Shaping a nanobody against eIF3 subunit K

The nanobody in this study covers a mostly helical surface of eukaryotic translation initiation factor 3 subunit K from leotiomyceta, where acidic and other polar side chains surround a small hydrophobic patch. All structures and outcomes here are computed from models of the interface, not measured.

The target sequence, possibly one domain of the protein: MGAAYDFAPERPDHIQQILDGLDRYNPETTGVFQDYVMQQCESQTYDCYANLALLKLYVSRLATPSSTLLA

The starting nanobody: QWQLVESGGGLVQAGGSLRLSCTASGFPLSTYSSGWYRQTAGNEREWVAFISSRGNTVYADSVKGRFTISRDNAKNTVYLQMNSLKPEDTAVYYCATETYTGGVHRSWGQGTPVTVSS

Backbone model:
């Protein structure tokens, strides 16, 4: 079931490890996912599952209950 | 024309340290991602560590806290500092880099053997 939405046969091992664990929710991985997006653009490949994980990190930051520095 | 050369492997006792080096020629390492992999007899190659062109690093869970990947752009060299070595770390270690012209292409070195005795 999950494999049907995971269309990245050339996904790097470091990306796969992050996606398989709790680090996928860690904001500190944002830079790693951003680097990976750049690589996908250069190689003309597309990893929807990983890019969705990056998007979820951005959305989670917008939904953070406390934004004292931003308010 | 593009070439990766690993060095620094050898025999070391458990608990010891080694530093592996991987020097590139024909292209700048700073432009692409680099990584270390290892392979034991009869097994598939296992990813160990990664460093992006911007310097972001990721480690396999089995080596976190013991290994450190770094890059010296002036020397066009990526390093793997291996501390607190275990017999399970015994393998041939390969440097790899990724290039992205017309797809994802990974370039490999010849490998450098590391043996950790108990």
């Amino acid at each position: 079931m999950g494999a049907a939405y995971d269309f990245a046969p050339e996904r790097p091992d470091h990306i796969q490890q992050i996606l398989d664990g709790l680090d996928r929710y860690n904001p500190e991985t944002t830079g790693v996912f951003q680097d990976y997006v750049m690589q996908q653009c250069e190689s003309q490949t597309y990893d929807c599952y990983a890019n969705l994980a990056l998007l979820k990190l951005y959305v989670s930051r917008l939904a953070t209950p406390s934004s004292t520095l931003l308010a | 024309q593009w070439q990766l050369v690993e060095s620094g492997g050898g025999l070391v006792q458990a608990g010891g340290s080694l530093r592996l080096s991987c020097t590139a020629s024909g292209f700048p390492l700073s432009t692409y991602s680099s990584g270390w992999y290892r392979q034991t007899a009869g097994n598939e190659r296992e990813w160990v560590a990664f460093i992006s062109s911007r310097g972001n690093t990721v480690y396999a869970d089995s080596v976190k806290g013991r290994f450190t990947i770094s890059r010296d752009n002036a020397k066009n060299t990526v390093y793997l500092q291996m501390n607190s070595l275990k017999p399970e770390d015994t393998a041939v270690y390969y440097c790899a880099t990724e290039t992205y012209t017309g797809g994802v292409h990974r370039s490999w070195g010849q490998g450098t053997p590391v043996t950790v005795s108990s």

Numbering runs sequentially along each chain, with no antibody scheme. At the start, binder CDR2 lies across target H14, I18, G31, V32 and D35, framework W47 rests on target D13, H14 and Q17, and CDR3 reaches target Q39, E42 and S43. Every substitution is in the binder, and each design is built on and compared with the baseline, the best design so far.

Design 1 combines R54G and G103Q. In CDR2, R54 forms a salt bridge with target D35 and hydrogen bonds with Q34 and the G31 backbone. In CDR3, G103 grazes target S43. Is the predicted effect on affinity positive, negative, or null?

Result: Negative. G54 holds no steady contact, and Q103 only brushes target E10. Binder Y37 and R106 pick up target D13, but apparently this cannot replace the arginine's polar network.

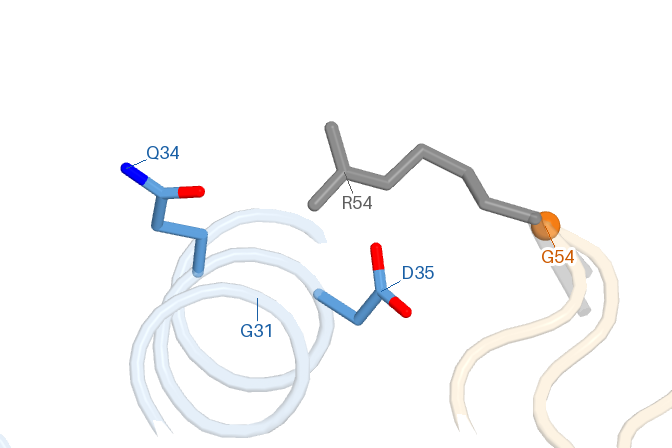
R54G beside target G31, Q34 and D35, with the old side chain gray, the new one orange and target residues blue. Here and below, any dashes link polar atoms that lie close in one sampled model; the text follows the consensus of the predictions, so the two can differ.

Design 2 makes F50W and S52D in CDR2. F50 rests against target H14, while S52 touches and hydrogen bonds to target D35. Would this variant be preferred over the baseline for engaging the target?

Result: No, the baseline is predicted to bind far better. The variant cannot be placed reliably. A carboxylate beside target D35 probably causes repulsion, though the two substitutions are not separated here.

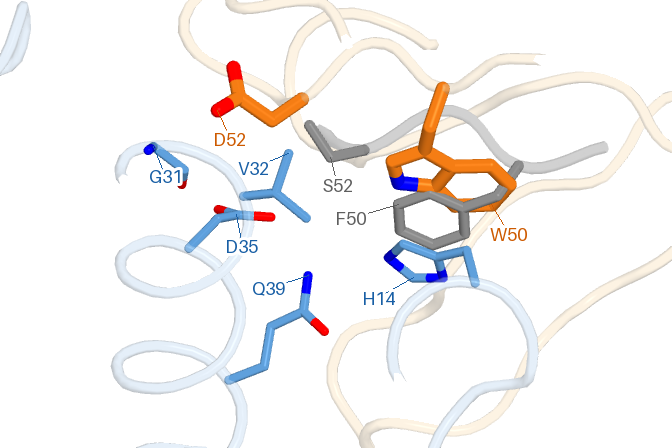
S52D and F50W with target H14, G31, V32, D35 and Q39.

Design 3 carries R54T and N56L. R54 engages target G31, Q34 and D35, and its CDR2 neighbour N56 lies on G31 and V32 while hydrogen bonding to D35. Is this variant predicted to improve on the baseline?

Result: No, a step backward. No dependable binding arrangement emerges. Threonine lacks arginine's reach and charge, and leucine's side chain cannot donate a hydrogen bond, so target D35 plausibly loses partners.

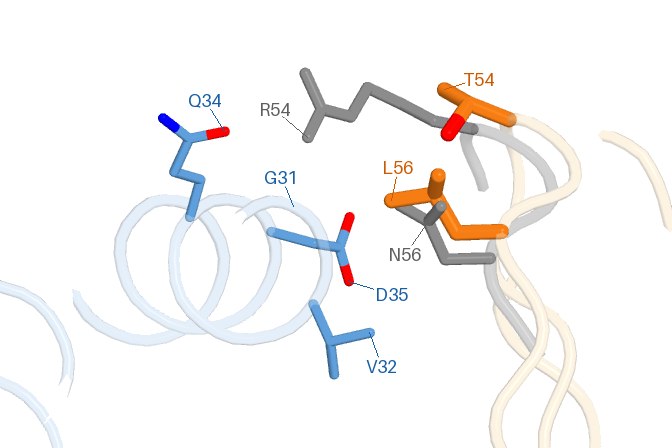
N56L and R54T near target G31, V32, Q34 and D35.

Design 4 introduces S33R and V58I. S33 in CDR1 hydrogen bonds to target Q39, and V58 in CDR2 nestles among target H14, I18 and V32. Does the pair affect how the binder binds?

Result: It seems to: predicted binding weakens greatly. The placement is uncertain, so contacts cannot explain the loss. Both side chains grow, and either might crowd the interface.

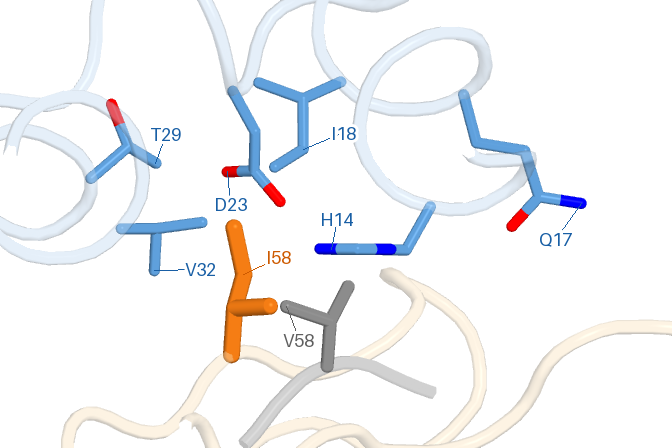
V58I among target H14, Q17, I18, D23, T29 and V32.

Design 5 pairs F50H with E98H. F50 leans on target H14, and E98 in CDR3 only just reaches target Q39. Is predicted binding better afterward, or not?

Result: Not better, and in fact much worse. The model finds no convincing fit. A smaller, more polar ring may cover target H14 poorly, but E98H could also contribute.

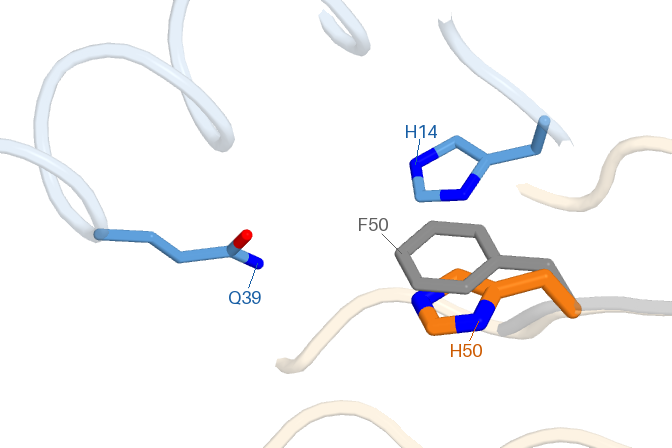
F50H with target H14 and Q39, the variant laid onto the earlier design's pose.

Design 6 makes S33F and G103N. S33 offers its hydroxyl to target Q39, while G103 skims target S43. Is the expected effect on affinity positive, negative, or null?

Result: Negative. F33 lies against target D35 and Q39, and N103 grazes P9 and E10. Binder Y37 and Y100 gain contacts around target E10, P12 and D13, but binder D61 loses its backbone hydrogen bond to Q17. A bulky nonpolar ring may be a poor match for the polar surface facing position 33.

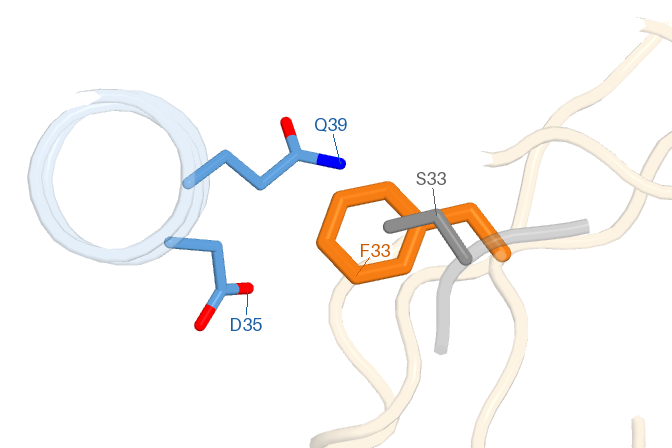
S33F beside target D35 and Q39.

Design 7 combines F50P and S52R, replacing the ring on target H14 and the hydroxyl bonded to target D35. Would this variant be preferred over the baseline?

Result: No, the baseline binds far better in the prediction. The variant has no trustworthy docking position. Proline may distort the strand entering CDR2, and arginine, despite a charge that complements D35, may be too large for the serine's place.

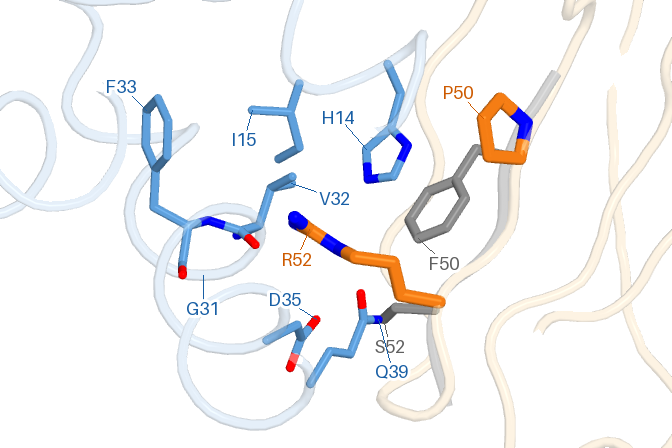
S52R and F50P near target H14, V32, D35 and Q39, the variant laid onto the earlier design's pose.

Design 8 carries T31K and F50W. T31 in CDR1 has no lasting target contact, and F50 sits against target H14. Is this variant predicted to be an improvement on the baseline?

Result: Yes, an improvement, and both substitutions enter the baseline. W50 touches target V32 as well as H14, although binder R54 and N56 give up some packing. K31 makes no steady contact, so the broader indole ring is the likelier cause. This also points to S52D as the probable liability in design 2.

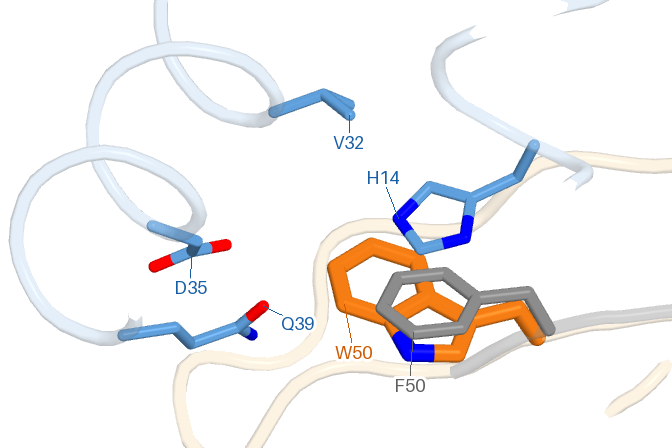
F50W with target H14, V32, D35 and Q39.

Design 9 introduces W50F and N56Y. W50 covers target H14 and V32, while N56 now hydrogen bonds to both D35 and the G31 backbone. Does this change how the binder holds the target?

Result: It seems to: modelled binding weakens. F50 keeps H14 and V32, but the binder shifts, with Y56 bonding to target D23 and lying on E28, T29 and V32. Binder S52 loses D35, and S33 loses Q39. The large tyrosine may pull CDR2 out of register.

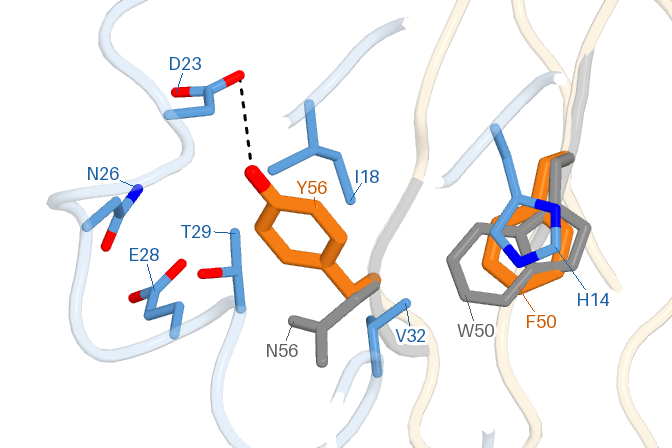
N56Y and W50F near target H14, D23, E28, T29 and V32, the old binder laid onto the new pose.

Design 10 makes S33N and S34D in CDR1. S33 hydrogen bonds to target Q39, and S34 has no regular partner on the target. Is computed binding better after these substitutions, or not?

Result: Better, yes, and both are carried forward. N33 only brushes Q39, and D34 makes no steady contact, so the contacts do not explain the gain. The serine's hydrogen bond appears dispensable.

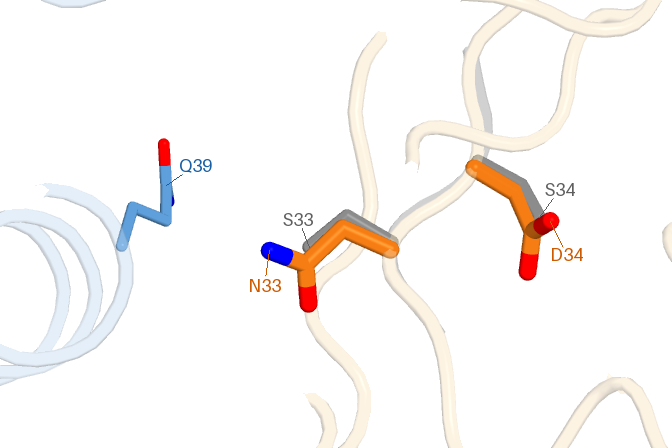
S33N and S34D with target Q39.

Design 11 pairs T57I in CDR2 with T101R in CDR3. T57 lightly touches target V32, as T101 does target E42. Is the predicted effect on affinity positive, negative, or null?

Result: Positive, and both join the baseline. The new residues keep the same marginal contacts. Arginine may benefit from longer-range attraction to acidic E42, but that is an inference, and neither substitution can take the credit alone.

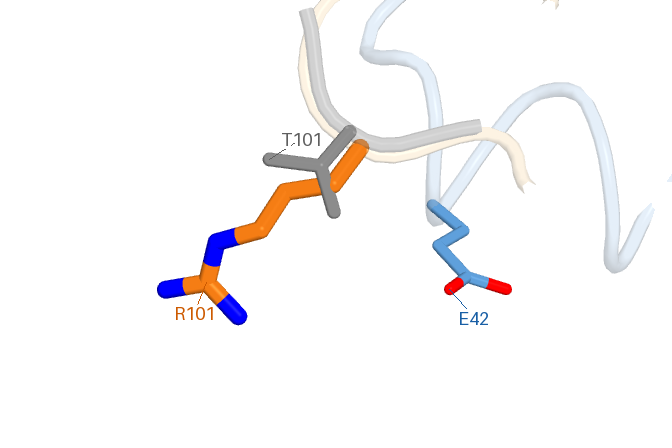
T101R beside target E42.

Design 12 combines W50S and N56S. In this baseline, W50 rests on target H14 and D35, and N56 bridges G31 and D35. Would the variant be preferred for engaging the target?

Result: No, the baseline is expected to bind far better. No reliable complex forms in the model. Serine probably leaves a gap where the indole lies, and at position 56 it may be too short to replace the amide.

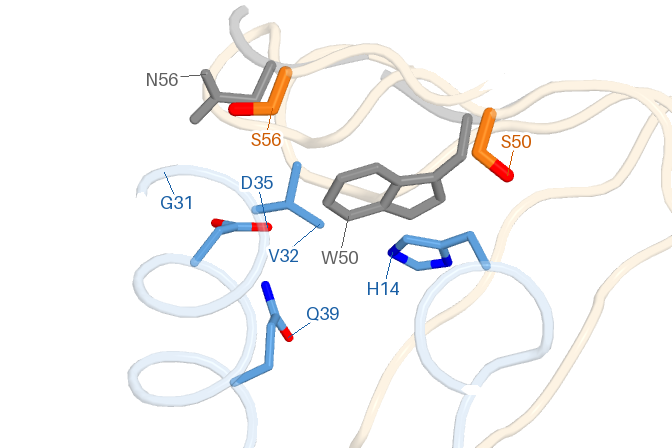
N56S and W50S with target H14, G31, V32, D35 and Q39.

Design 13 carries V58M and Y100T. V58 contacts target H14, I18 and V32. Y100 in CDR3 spreads over target Q39, E42 and S43, and shares a backbone hydrogen bond with S43. Is an improvement on the baseline predicted?

Result: No, a large step backward. M58 keeps the same neighbours, whereas T100 retains only E42, and binder R54 loses its bond to the G31 backbone. The missing aromatic surface is the likelier cause, although methionine may also fit less well.

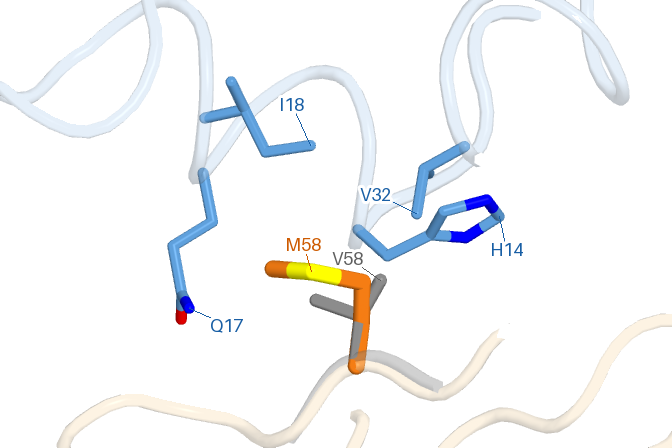
V58M among target H14, Q17, I18 and V32.

Design 14 introduces W50Q and V104R. W50 lies against target H14 and D35, while V104 in CDR3 hardly reaches target E10. Do these substitutions affect binding?

Result: They seem to: predicted binding weakens. Q50 touches only H14. R104 bonds to the target E10 backbone and rests on P12, and binder N33 and Y100 gain hydrogen bonds to Q39. The added polar contacts apparently do not make up for the lost ring.

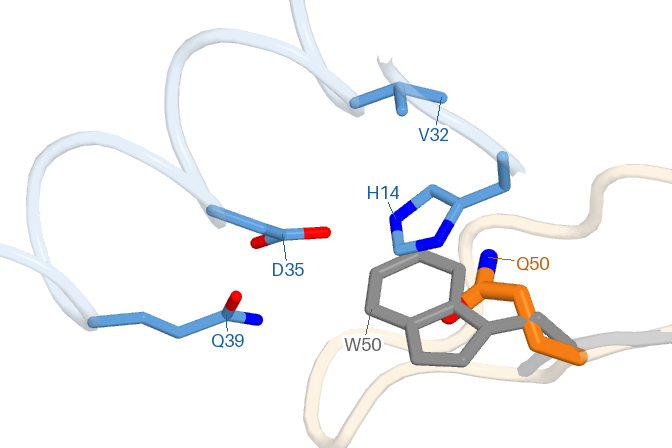
W50Q with target H14, V32, D35 and Q39.

Design 15 makes N56E and R101Q. N56 hydrogen bonds to target D35 and the G31 backbone, and R101 grazes target E42. Is modelled binding better afterward, or not?

Result: No, it is worse. E56 still touches G31 but makes neither hydrogen bond, and Q101 stays marginal. Binder W50 and S52 lose packing against D35, and R54 loses Q34. Both substitutions make the binder more negative, which likely suits this acidic surface poorly.

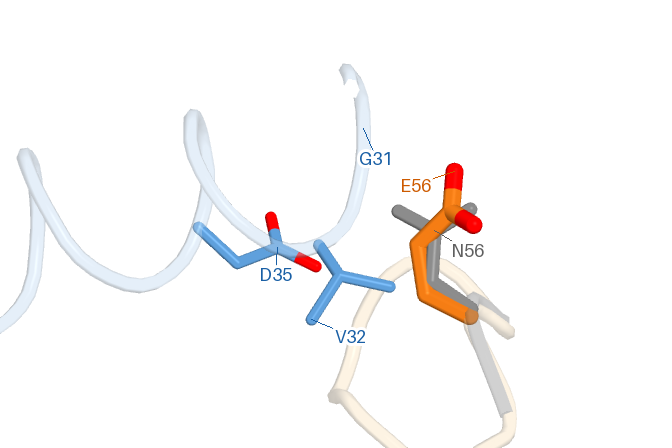
N56E beside target G31, V32 and D35.

Design 16 pairs N56D with Y59W. N56 bonds to target G31 and D35, while Y59 in CDR2 holds target Q17 through its own backbone. Is the computed effect on affinity positive, negative, or null?

Result: Negative. W59 preserves the backbone bond, but D56 merely touches target V32. Binder S52 loses D35 and R54 loses Q34, though N33 gains a bond to D35. Aspartate is about the size of asparagine, which suggests that the trouble is its charge and lack of a donor.

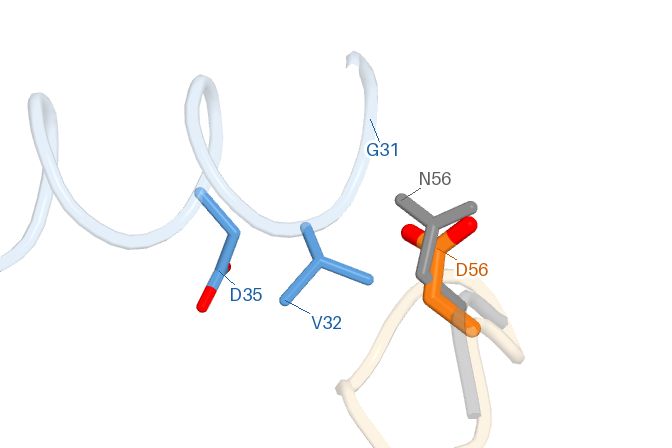
N56D beside target G31, V32 and D35.

Design 17 combines W50F and R54L. W50 covers target H14 and D35, and R54 pairs with D35 while bonding to G31 and Q34. Would this variant be preferred over the baseline?

Result: No, the baseline is predicted to bind far better. F50 reaches only H14, and L54 rests on D35 without any of arginine's polar bonds. Binder N56 also loses its bond to G31. The smaller ring and lost charge probably outweigh new hydrogen bonds to target Q39.

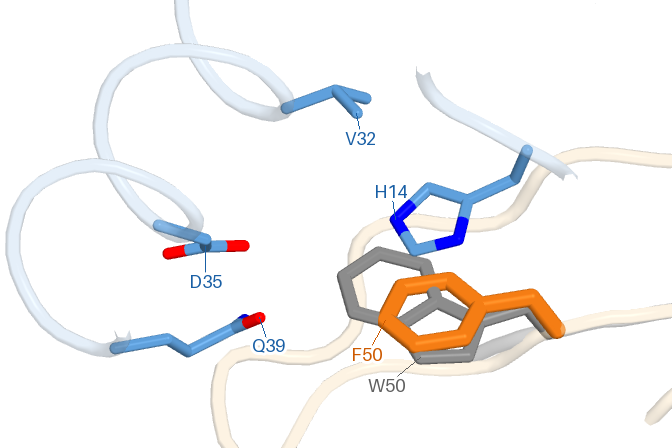
W50F with target H14, V32, D35 and Q39.

The best design overall is design 11, which carries T31K, S33N, S34D, F50W, T57I and T101R. It is predicted to bind far better than the start, with moderate confidence in the modelled interface.

Its sequence: QWQLVESGGGLVQAGGSLRLSCTASGFPLSKYNDGWYRQTAGNEREWVAWISSRGNIVYADSVKGRFTISRDNAKNTVYLQMNSLKPEDTAVYYCATETYRGGVHRSWGQGTPVTVSS

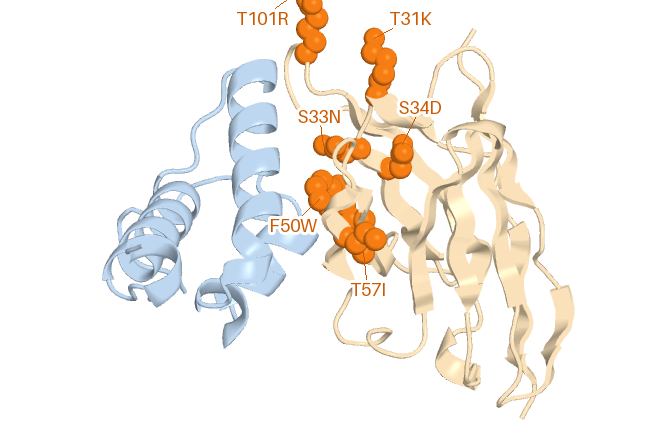
The whole final complex, with the target pale blue, the binder pale orange and side chains that differ from the start as orange spheres.

For this target, the predictions favor a binder that surrounds target D35 with hydrogen bond donors: a small hydroxyl at binder position 52, arginine at 54 and a neutral amide at 56. They favor broad aromatic side chains at 50, where tryptophan covers target H14 and D35, and at 100, where tyrosine spans Q39, E42 and S43. Compact V58 suits the patch formed by target H14, I18 and V32. Binder W47, Y59 and D61 hold target Q17, and K64 pairs with target D23, although of these only Y59 is varied.

The designs that fare worse suggest avoiding acidic or bulky residues at binder positions 52 and 56, large side chains at 33, smaller ones at 50 and 100, and removal of the arginine at 54. Because the substitutions come in pairs, these preferences remain inferences. Across them, the predictions favor keeping the central contacts intact over gaining new ones at the rim.